Client: My target is a CENP-V/GFA domain-containing protein from Gammaproteobacteria: MKHTLETYKGSCLCKEISFEVHGFEQHIAHCHCSMCRKFHGSAYGTLAKVHELTWLSGKELLKEYVAPNGTTRTFCSHCGSSIGFRSKGCSLSEIELALALFDEDIPVQIDAHIFTDYKSNWDEITSALPQYQEGRKLPD

My starting nanobody is: EVQLQASGGGLVQAGGSLRLSCAASRSLREFLSMGWYRQAPGKQRELVASIASDGGPYYPDSVKGRFAISRDNAENTVYLQMNSLKPEDTAVYYCNTFNPGGPSFWGQGTQVTVSS

How does it sit?

Consultant: All structures and binding effects here are computed, not measured. Numbering is sequential along each chain, not an antibody scheme.

The binder's framework contributes extensively. Its Y37 hydrogen-bonds to target K49 and lies against E94, while its R45 forms a salt bridge with E94 and hydrogen bonds with G89 and S93. Its W106 rests on C90 and E94, and its P60 on E52.

In CDR2, S50, D54 and Y58 hydrogen-bond to target E25, H27 and E52, respectively. CDR1's L32 also meets H27. In CDR3, F98 lies against target K49 and E96, and S104 hydrogen-bonds to target S87.

Client: What is the expected outcome of S104K?

Consultant: Binding is likely much impaired relative to the parent sequence, meaning the best design so far. The serine bonds to target S87 through both backbone and side chain, whereas this candidate has no reliable placement. A long, charged lysine probably cannot fit that close pairing.

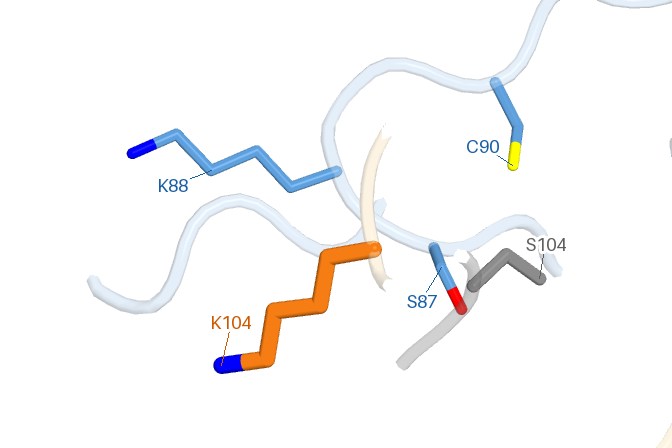
S104K near target S87, K88 and C90, with the old side chain gray, the new one orange and target residues blue. These views use one predicted model apiece and draw its polar contacts as dashes; the text goes by what most predictions agree on, which may be fewer bonds.

Client: Would S50N hurt the binder's grip?

Consultant: Yes, predicted binding weakens sharply. The serine hydroxyl bonds to target E25, and with asparagine no convincing complex emerges. An amide can also donate hydrogen bonds, so size and geometry may matter more than polarity.

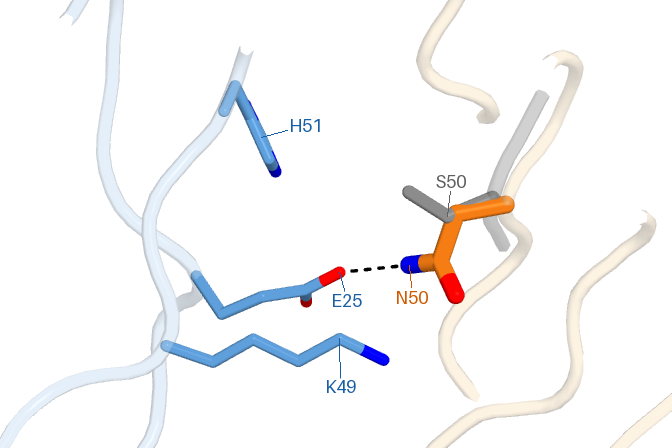
S50N beside target E25, K49 and H51.

Client: Does binding rise after Y58M?

Consultant: No, it is predicted to fall steeply. Tyrosine lays its ring against target H51 and hydrogen-bonds to E52. Methionine has neither ring nor hydroxyl, which may explain why this candidate's placement is uncertain.

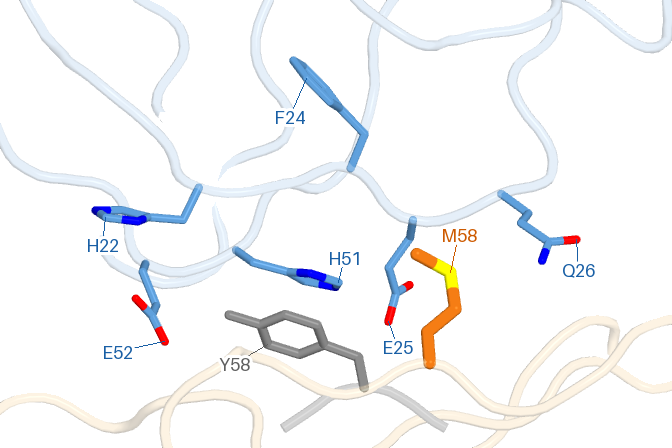
Y58M with nearby target residues, including E25, H51 and E52.

Client: What should I expect from Y58N/G102A?

Consultant: Binding is likely far poorer, with no dependable pose. Asparagine may be too short to replace tyrosine against target H51 and E52. CDR3's G102 only grazes target S87, but alanine could restrict the loop, so neither mutation can be singled out.

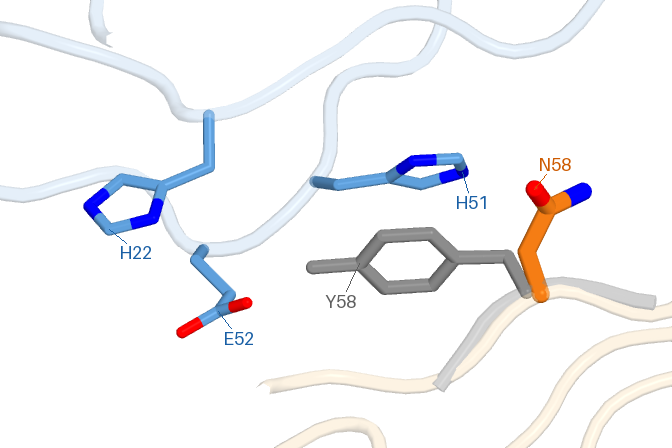
Y58N laid onto the parent's pose, near target H22, H51 and E52.

Client: Would Y58E/N96K weaken binding?

Consultant: Yes, severely in the prediction, leaving no clear binding arrangement. Glutamate removes the ring and could repel target E52. CDR3's N96 has no consistent target contact, but lysine's effect there cannot be separated from glutamate's.

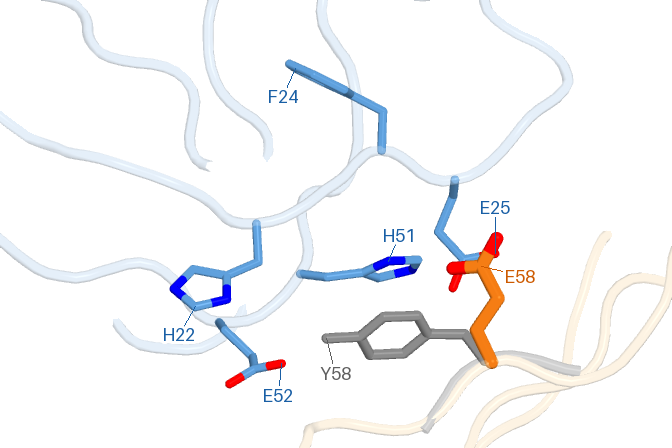
Y58E laid onto the parent's pose, with target residues including E25, H51 and E52.

Client: Does N96Y raise affinity?

Consultant: No, computed affinity falls. Neither residue makes a lasting target contact, so the contacts do not explain the loss. The starting design remains the parent sequence.

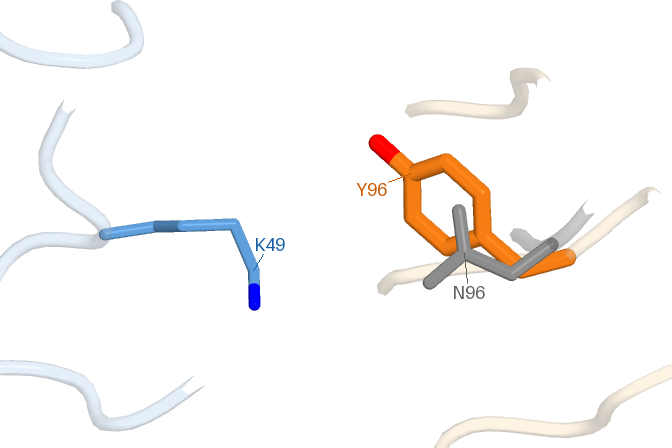
N96Y shown with target K49.

Client: What is the outlook for S53Y/G101S?

Consultant: Binding is likely improved, and this candidate becomes the parent sequence. In CDR2, S53 has no steady partner, whereas tyrosine reaches target H27, L138 and P139, surfaces that suit a broad ring. In CDR3, G101 only brushes target F85 and E96, whereas serine settles against F85 and bonds to E96 through its own backbone. Either mutation, or both, could supply the gain.

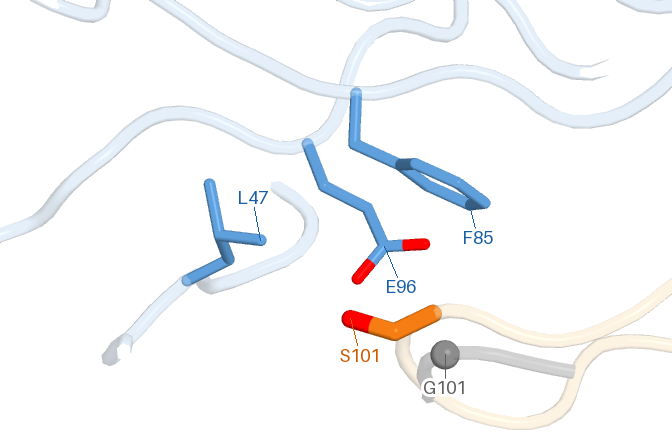
G101S beside target L47, F85 and E96.

Client: Would S50K loosen the hold?

Consultant: Yes, modelled binding is much weaker. Lysine might seem a good replacement for serine opposite target E25, yet no settled pose emerges. Together with S50N, this suggests there is room only for a small side chain.

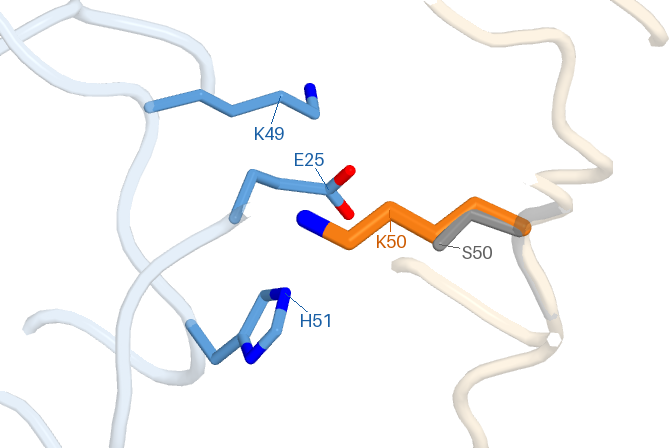
S50K laid onto the parent's pose, near target E25, K49 and H51.

Client: Does binding increase with S101Q?

Consultant: Yes, it is predicted to rise, and Q101 joins the parent sequence. Glutamine keeps the contact with target F85 and the backbone bond to E96, adding packing against L47 and a side-chain hydrogen bond to E96. Its length apparently lets it cover nonpolar surface while presenting an amide to the acid.

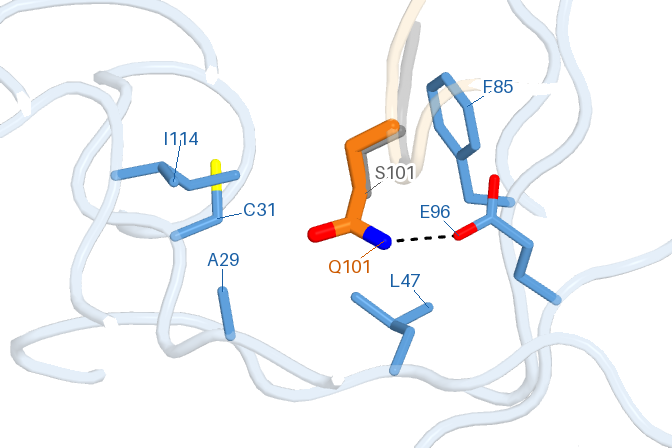
S101Q among target A29, C31, L47, F85, E96 and I114.

Client: How should Y58M fare in this parent sequence?

Consultant: Binding is likely impaired, so tyrosine stays. This time the complex holds together: methionine still touches target H51, and binder R29 gains contact with target D140. The hydrogen bond to target E52 disappears, however, suggesting that packing alone cannot replace tyrosine.

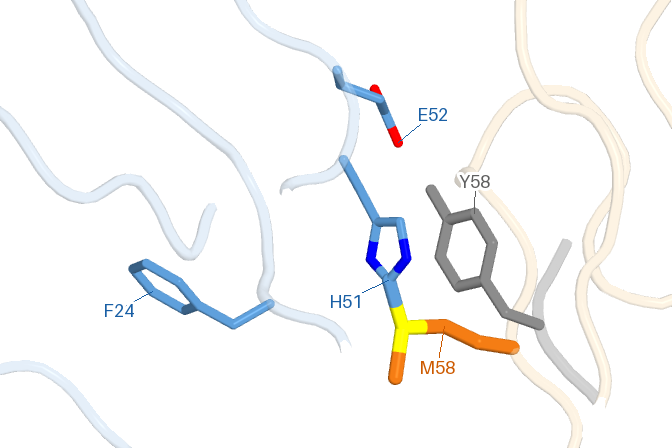
Y58M beside target F24, H51 and E52.

Client: Would P100D hurt binding?

Consultant: No, it is expected to improve binding and is carried forward. CDR3's proline only skims target H27 and E96, whereas aspartate lies against target R136 and forms a salt bridge with it. Binder R29, L32 and Q101 also gain contacts with target D140, R136 and C31, respectively. Charge pairing probably helps, perhaps alongside a freer backbone.

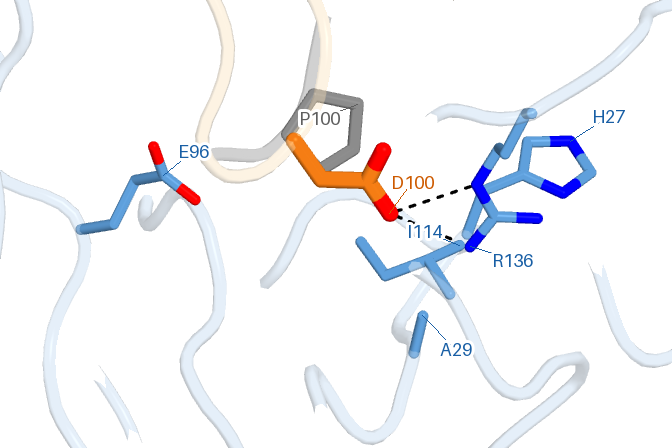
P100D among target H27, A29, E96, I114 and R136.

Client: Does affinity go up with E30P?

Consultant: No, predicted affinity drops sharply, and the placement becomes unreliable. CDR1's E30 scarcely meets target L138, so lost contact explains little. Proline may distort the loop by constraining its backbone.

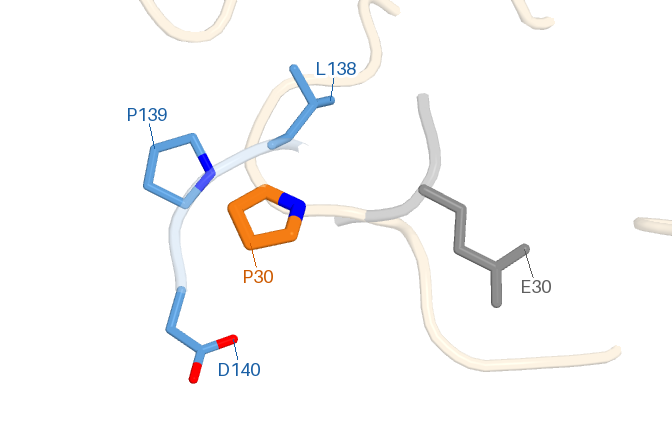
E30P laid onto the parent's pose, near target L138, P139 and D140.

Client: What is expected of D100R?

Consultant: Binding is likely greatly impaired. Arginine trades the salt bridge with target R136 for one with target E96. Although binder S33 gains a hydrogen bond to target E25, binder Q101 loses its L47 contact and its bonds to E96. Reversing the charge appears to redirect this position at its neighbour's expense.

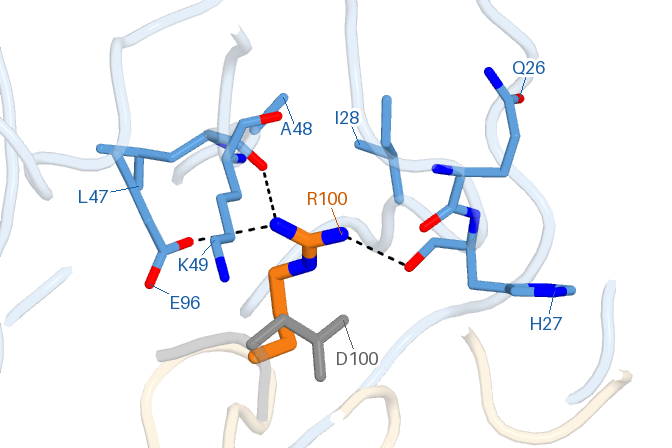
D100R with target residues including H27, L47, K49 and E96.

Client: Would N99D cost the binder any grip?

Consultant: Yes, a great deal in the prediction. Either residue at this CDR3 position only grazes target E96, but binder D100 loses its packing against target R136, and binder Q101 its side-chain bond to E96. Another negative charge near these acids may unsettle the loop.

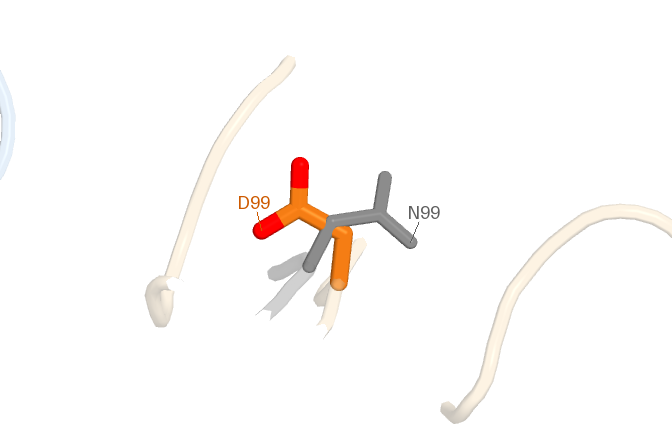
N99D, with no target residue close enough to draw.

Client: Does L32D strengthen binding?

Consultant: No, computed binding falls heavily, with no trustworthy pose. This CDR1 leucine nestles against target H27 and R136. Aspartate could in principle pair with the arginine, but leucine's nonpolar bulk seems more important.

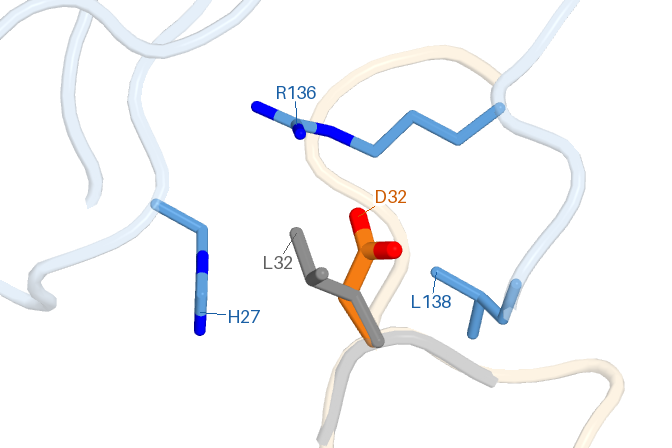
L32D laid onto the parent's pose, near target H27, R136 and L138.

Client: Which design is best overall?

Consultant: S53Y/P100D/G101Q, which has a confidently modelled interface and is predicted to bind far better than the start. Its sequence is: EVQLQASGGGLVQAGGSLRLSCAASRSLREFLSMGWYRQAPGKQRELVASIAYDGGPYYPDSVKGRFAISRDNAENTVYLQMNSLKPEDTAVYYCNTFNDQGPSFWGQGTQVTVSS

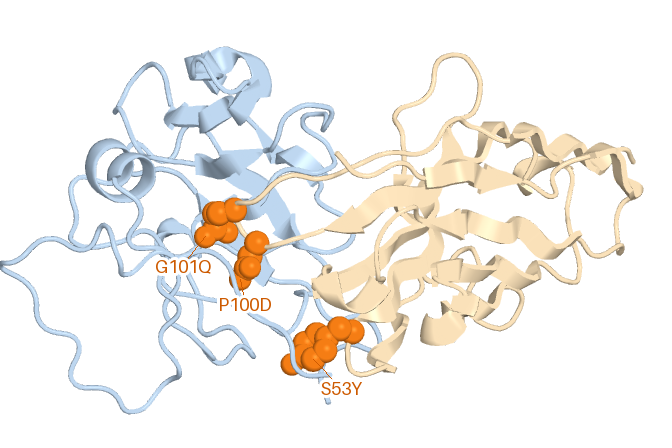
The final complex, with the target pale blue, the binder pale orange and side chains that differ from the start as orange spheres.

Client: What does this target want from a binder?

Consultant: The predictions favor small hydroxyl side chains at binder positions 50 and 104, facing target E25 and S87. They also favor tyrosine at 58 for target H51 and E52, and leucine at 32 against target H27 and R136. In CDR3, they prefer an acid at 100 for target R136, and a long, neutral amide at 101 spanning target L47, F85 and E96.

An aromatic ring at binder position 53 looks useful, though its effect is never isolated. Binder Y37, R45, D54, P60, F98 and W106 also carry the modelled interface, but no candidate tests alternatives.

The predictions argue against enlarging the binder's serines at 50 and 104, replacing Y58, making 32 acidic or making 100 positive. They also disfavor proline at 30, tyrosine at 96 and aspartate at 99, even though those positions make little or no contact with the target.